The binder covers a mixed surface on its target, an archaeal PTS EIIA type-2 domain-containing protein: an exposed helical face, the strands beside it and several neighbouring loops. It is a 63-residue minibinder with two helices joined by a loop.

Target sequence: MYLKLLFSARMNISRMRMFKIILERELPELVIIIGIANFRHRIEALKEISQFLMRRKIVSKDYLRALIEREERYPTGLRISRDLAVALPHAHIRYTLKQALMVALLEHPIEFKCMGSPDKTVMVQAIIIVAVKNLERSTKILRRLGDLLSKETFSRAIWMKDSDYLLKLLTSLCSEDCQLKQSSFSES

Starting binder sequence: HEDEEEREEREFDEEEVKEVRQILRRFEEEAERGDDQPWVNLMLLMLRRLAASLARKRRRRRR

All structures and binding outcomes here are computed predictions, not laboratory measurements. Every edit is in the binder, and each variant is built on and compared with the current lead, initially the starting design.

## Variant 1

Is the predicted effect of E30Q, D35G, D36E and L47A an increase in binding, a decrease or no change? A decrease. In the current lead, E30 rests on target Y74, loop residues D35 and D36 meet target H92, and L47 lies against target M115. The variant cannot be placed confidently, so its contacts are unknown. Alanine may leave a gap and glycine may loosen the loop, but the four effects cannot be separated.

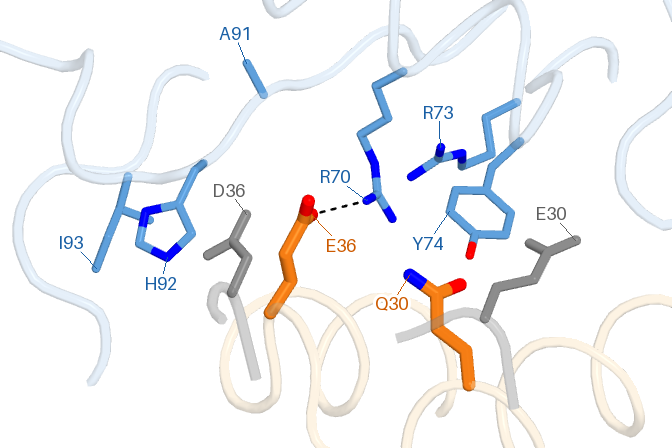
D36E and E30Q near target R70, Y74 and H92, with old side chains gray, new ones orange and target residues blue. The close-ups each come from a single predicted structure, whose polar contacts are dashed; the text goes by what most predictions agree on, which may be fewer bonds.

## Variant 2

Are L45F and S53M expected to increase affinity for the target? No, a decrease is expected. Both sit on the second helix, where L45 contacts target T139 and R143, and S53 only grazes target D147 and S150. Either larger side chain could crowd the target's helical face, though no reliable pose emerges to show this.

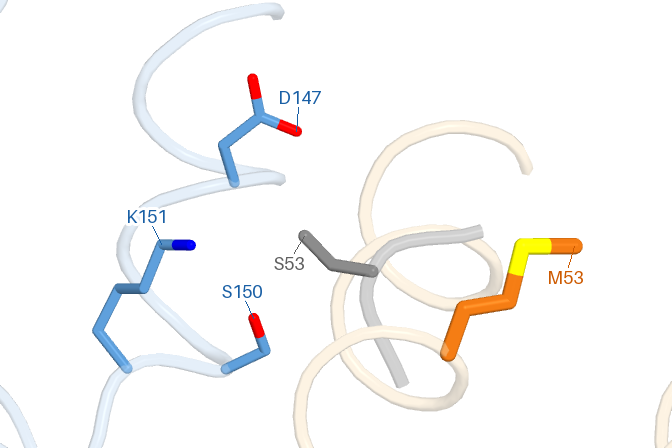
S53M near target D147, S150 and K151, with the variant laid onto the earlier design's pose.

## Variant 3

Which way does predicted affinity move with R26Y and R56P? Downward. R26, on the first helix, lies over target G116, while R56 hardly reaches target D147. The variant's position is uncertain. Proline lacks the backbone NH that a helix needs, so R56P may disturb the second helix, but tyrosine's share is unknown.

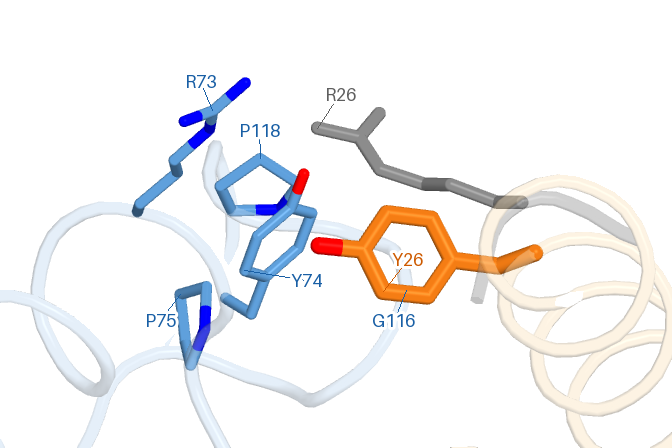
R26Y near target Y74, G116 and P118.

## Variant 4

What is the modelled binding outcome of F27G and L50N? Impaired binding, with no dependable placement. F27 only brushes target R70 and H90, whereas L50 nestles against target G146, L149 and S150. Asparagine brings a polar amide to a largely nonpolar spot, and glycine removes a ring while favoring helix formation less. Either could explain the loss.

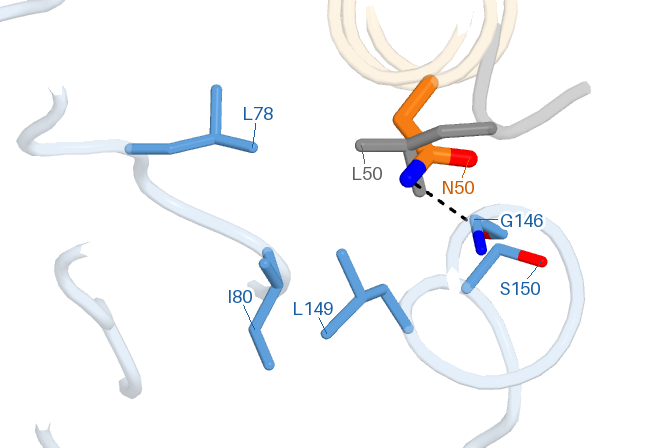
L50N near target L78, G146, L149 and S150.

## Variant 5

Do L45F and S53Q leave predicted binding increased, decreased or unchanged? Decreased. The same contacts are at stake as in variant 2, and again no convincing complex forms in the model. The shared phenylalanine may fit poorly against target T139 and R143. However, both variants also lengthen S53, so that remains an equally possible cause.

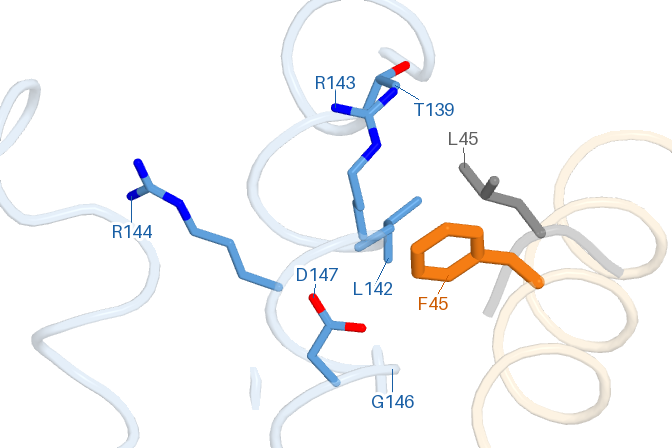
L45F near target T139, L142 and R143.

## Variant 6

Should L47M and L50Y be expected to raise affinity? Yes, an increase is expected. M47 keeps leucine's contact with target M115 and also reaches target L78. Y50 retains the contacts with target G146, L149 and S150, adds L78, and hydrogen bonds to the backbone of target R79. Flexible methionine and the longer aromatic side chain appear to extend the interface onto the target's strand.

Elsewhere, binder Q22 gains a hydrogen bond to target S117, and binder R33 is no longer close to the like charge of target R73. This variant becomes the current lead.

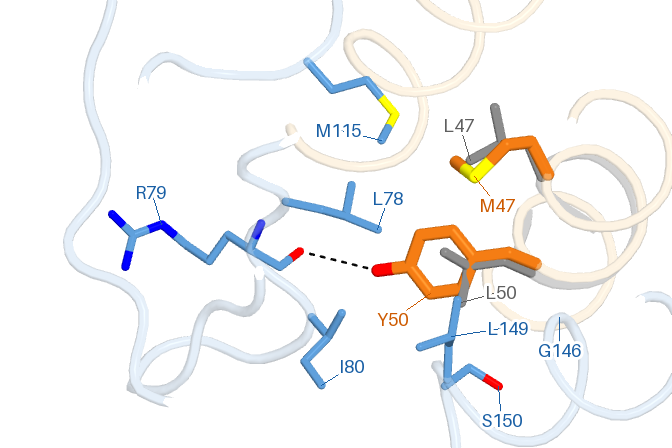
L50Y and L47M near target L78, R79, M115 and L149.

## Variant 7

In which direction do E8K and V40F shift predicted affinity? Downward. E8, early in the first helix, forms a salt bridge with target R82, which the positive K8 scarcely touches. Position 40 only skims target R70 with either side chain. The bond from binder Q22 to target S117 and a salt bridge from binder E30 to target R70 also disappear. Charge reversal is a plausible cause, although it is not tested alone.

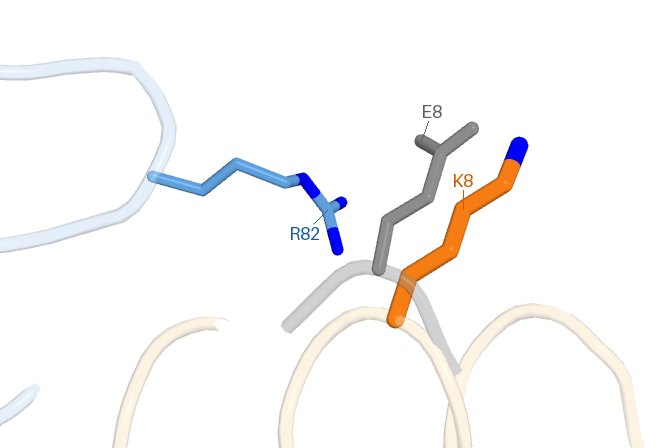
E8K beside target R82.

## Variant 8

How is binding predicted to fare with I23V, L42F, M46E and L54F? It is severely impaired, and the binder has no trustworthy pose. In the current lead, I23 touches target M115, L42 sits among target V132, L135, S138, T139 and L142, M46 contacts target L142 and L145, and L54 grazes target S150. Burying glutamate against leucines would be costly, and phenylalanine may overfill position 42, but neither explanation is isolated.

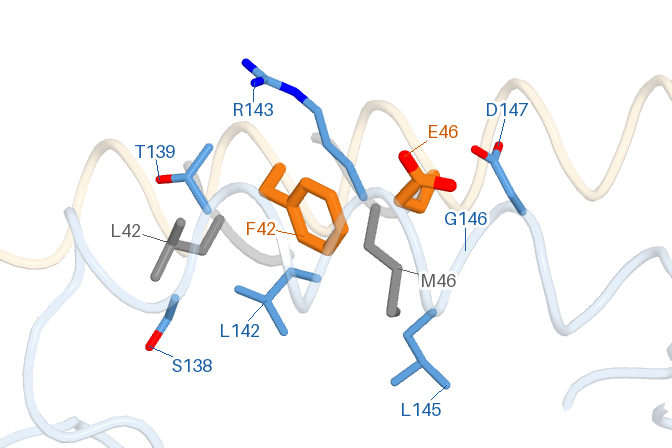
L42F and M46E near target T139, L142 and L145.

## Variant 9

Do A31L and V40F strengthen modelled binding, weaken it or leave it alone? They weaken it greatly. A31 has no consistent target contact, and V40 only just reaches target R70. Those contacts do not explain the result, and the variant yields no reliable pose. The added bulk might alter how the binder's two helices fit together.

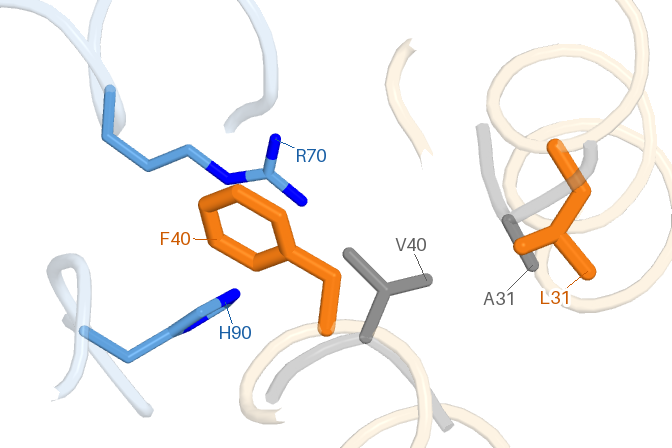
V40F and A31L near target R70 and H90.

## Variant 10

Is higher affinity expected from D35N and S53M? No, a large decrease is expected, with the binding position unresolved. In the current lead, loop residue D35 makes no lasting target contact, while S53 hydrogen bonds to target S150. Methionine cannot replace that hydroxyl and needs more room. This fits the earlier losses with longer residues at 53, though removing the loop's charge could also matter.

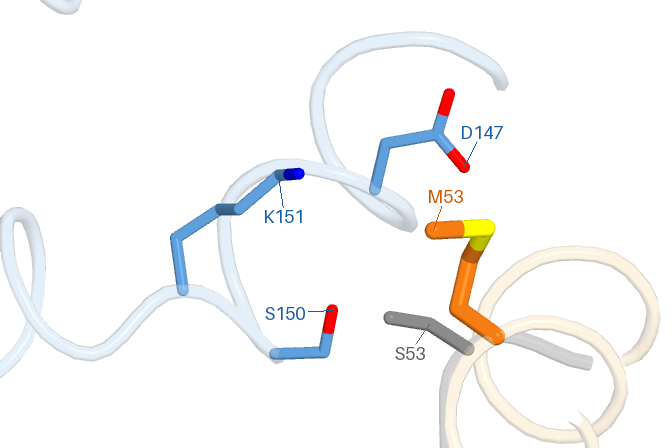
S53M near target D147, S150 and K151.

## Variant 11

Where does predicted affinity go with E5Y and E30G? Sharply downward. Both glutamates on the first helix form salt bridges, E5 with target R82 and E30 with target R70, and E30 also leans on target Y74. The model cannot settle on a pose. Losing two charge pairs is a reasonable explanation, and glycine may also weaken the helix.

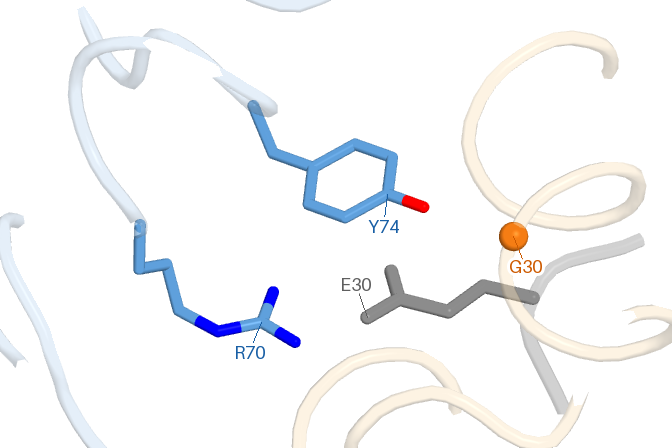
E30G near target R70 and Y74.

## Variant 12

What outcome is computed for E9Q and R26F? Improved binding. E9 hardly meets target R82, but Q9 hydrogen bonds to it. F26 covers target G116 as arginine did, and a flat ring may suit a spot where the target has no side chain. Binder L54 gains contact with target S150, while binder D36 loses its hydrogen bond and packing with target H92. Both edits carry forward in the current lead, with their separate contributions unknown.

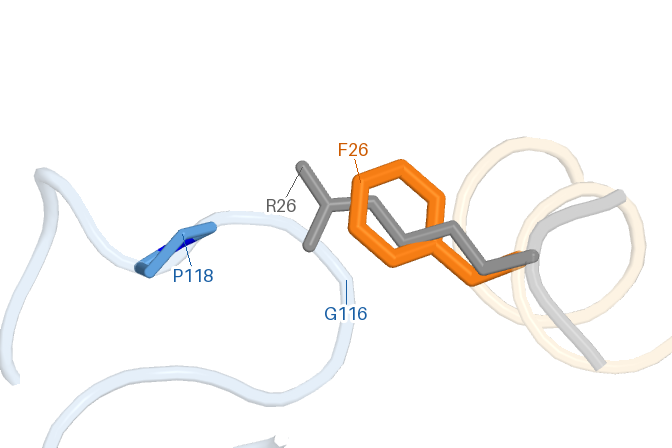
R26F near target G116 and P118.

## Variant 13

With V40F, L42I, M46I and K57R, is predicted binding increased, decreased or unchanged? Increased. F40 lies against target Y74, where valine only brushed target R70. I42 keeps target L142 and trades L135, S138 and T139 for H90 and V132. I46 holds target L142 and L145 but gives up L149. R57 preserves the hydrogen bond to the backbone of target S150 without lysine's packing on target E152.

Binder F26, D36 and P38 gain contact with target Y74, H92 and I93, respectively. Binder E19 loses a salt bridge to target R79, and binder S53 its bond to target S150. The binder seems to reseat, gathering aromatic rings around target Y74. V40F also appears in two losing variants, so its value may depend on its companions. All four edits enter the current lead.

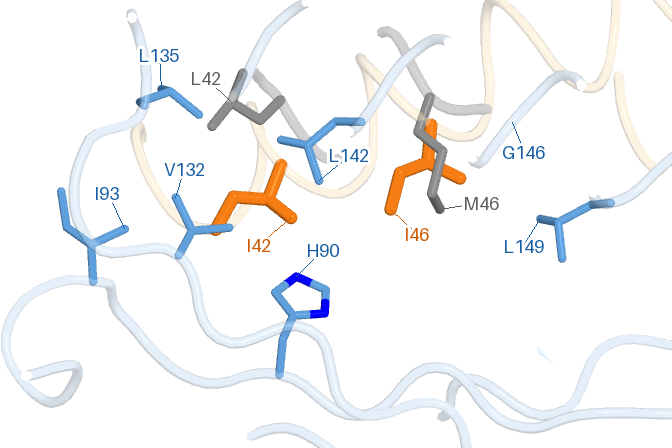
L42I and M46I near target H90, V132, L142 and L149.

## Variant 14

Are E8Y, Q9E, L45I and R61H expected to tighten binding? No, weaker binding is expected. Y8 rests against target R82 in place of a salt bridge, and E9 lacks glutamine's hydrogen bond to it. H61, near the binder's end, gives up arginine's salt bridge with target E152. I45 keeps the same target partners, T139, L142 and R143. Binder F12 gains target I80, while binder I46 loses target L145. The three missing polar links probably outweigh the new packing.

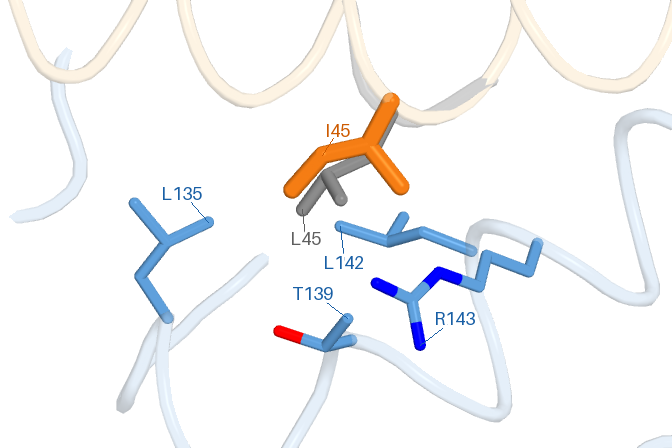
L45I near target T139, L142 and R143.

## Variant 15

Which way do R49S and L54V move the computed affinity? It stays about where it is. R49 forms a salt bridge with target D147 but also sits near the positive target R143. Serine removes both attraction and repulsion, hydrogen bonds to the backbone of those two residues, and still contacts target R143 and G146. V54, like leucine, only grazes target S150. Binder Y50 gains target I80, and binder S53 gains packing on target D147 and a bond to target S150. Gains and losses seem to cancel, and the current lead is retained.

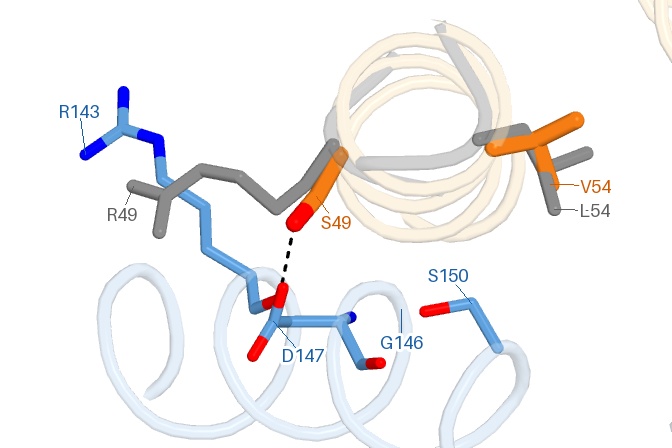
R49S and L54V near target R143, G146, D147 and S150.

## Variant 16

What binding outcome is predicted for E5Y and Y50E? Greatly impaired binding, with no credible pose. E5Y removes the acid that pairs with target R82. Y50E puts a charge where a ring lies against target L78, G146, L149 and S150. As with L50N, a smaller polar residue may suit this spot poorly, but E5Y also occurs in the large loss of variant 11 and could contribute.

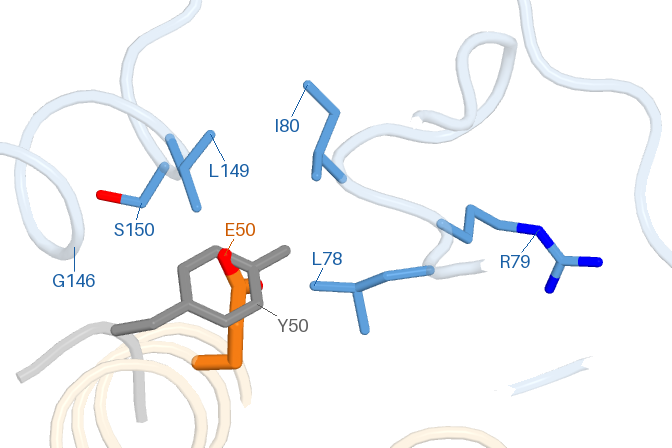
Y50E near target L78, R79, G146 and L149.

## What this target wants

The best design overall is variant 13, which carries E9Q, R26F, V40F, L42I, M46I, L47M, L50Y and K57R. It is predicted to bind far better than the starting design, with a confidently modelled interface.

Final binder sequence: HEDEEEREQREFDEEEVKEVRQILRFFEEEAERGDDQPWFNIMLLIMRRYAASLARRRRRRRR

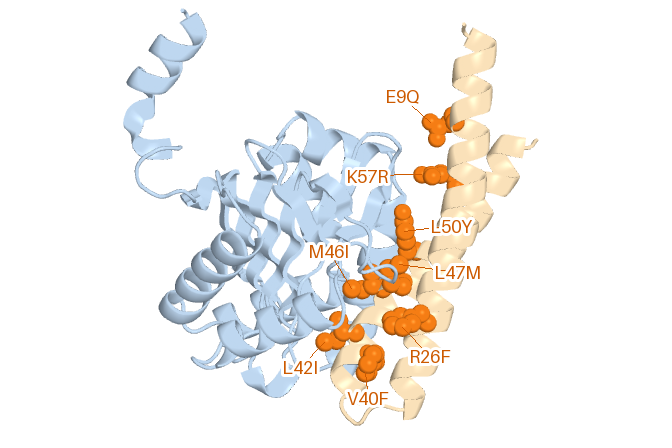
The whole final complex, with the target pale blue, the binder pale orange and side chains that differ from the start as orange spheres.

The predictions favor a nonpolar face on the binder's second helix. Aliphatic residues at 42, 45 and 46 cover target L142 and its neighbours, methionines at 43 and 47 meet target M115, and tyrosine at 50 spans target L78 and L149. Binder W39, never edited, packs around target H90 and hydrogen bonds to it. It also joins binder F26, F27 and F40 in an aromatic cluster on target Y74, to which binder E30 hydrogen bonds.

Around this core, the predictions favor complementary polar groups. Binder E5, E8 and Q9 engage target R82. Binder R49, S53 and R56 meet target D147, R57 reaches the backbone of target S150, and R61 pairs with target E152. Positions 49 and 54 appear tolerant of smaller residues.

Since every variant combines edits, the cautions are inferences. The predictions favor avoiding acids at 46 and 50, phenylalanine at 42 and 45, long side chains at 53, glycine or proline within the helices, and the loss of the glutamates at 5, 8 and 30.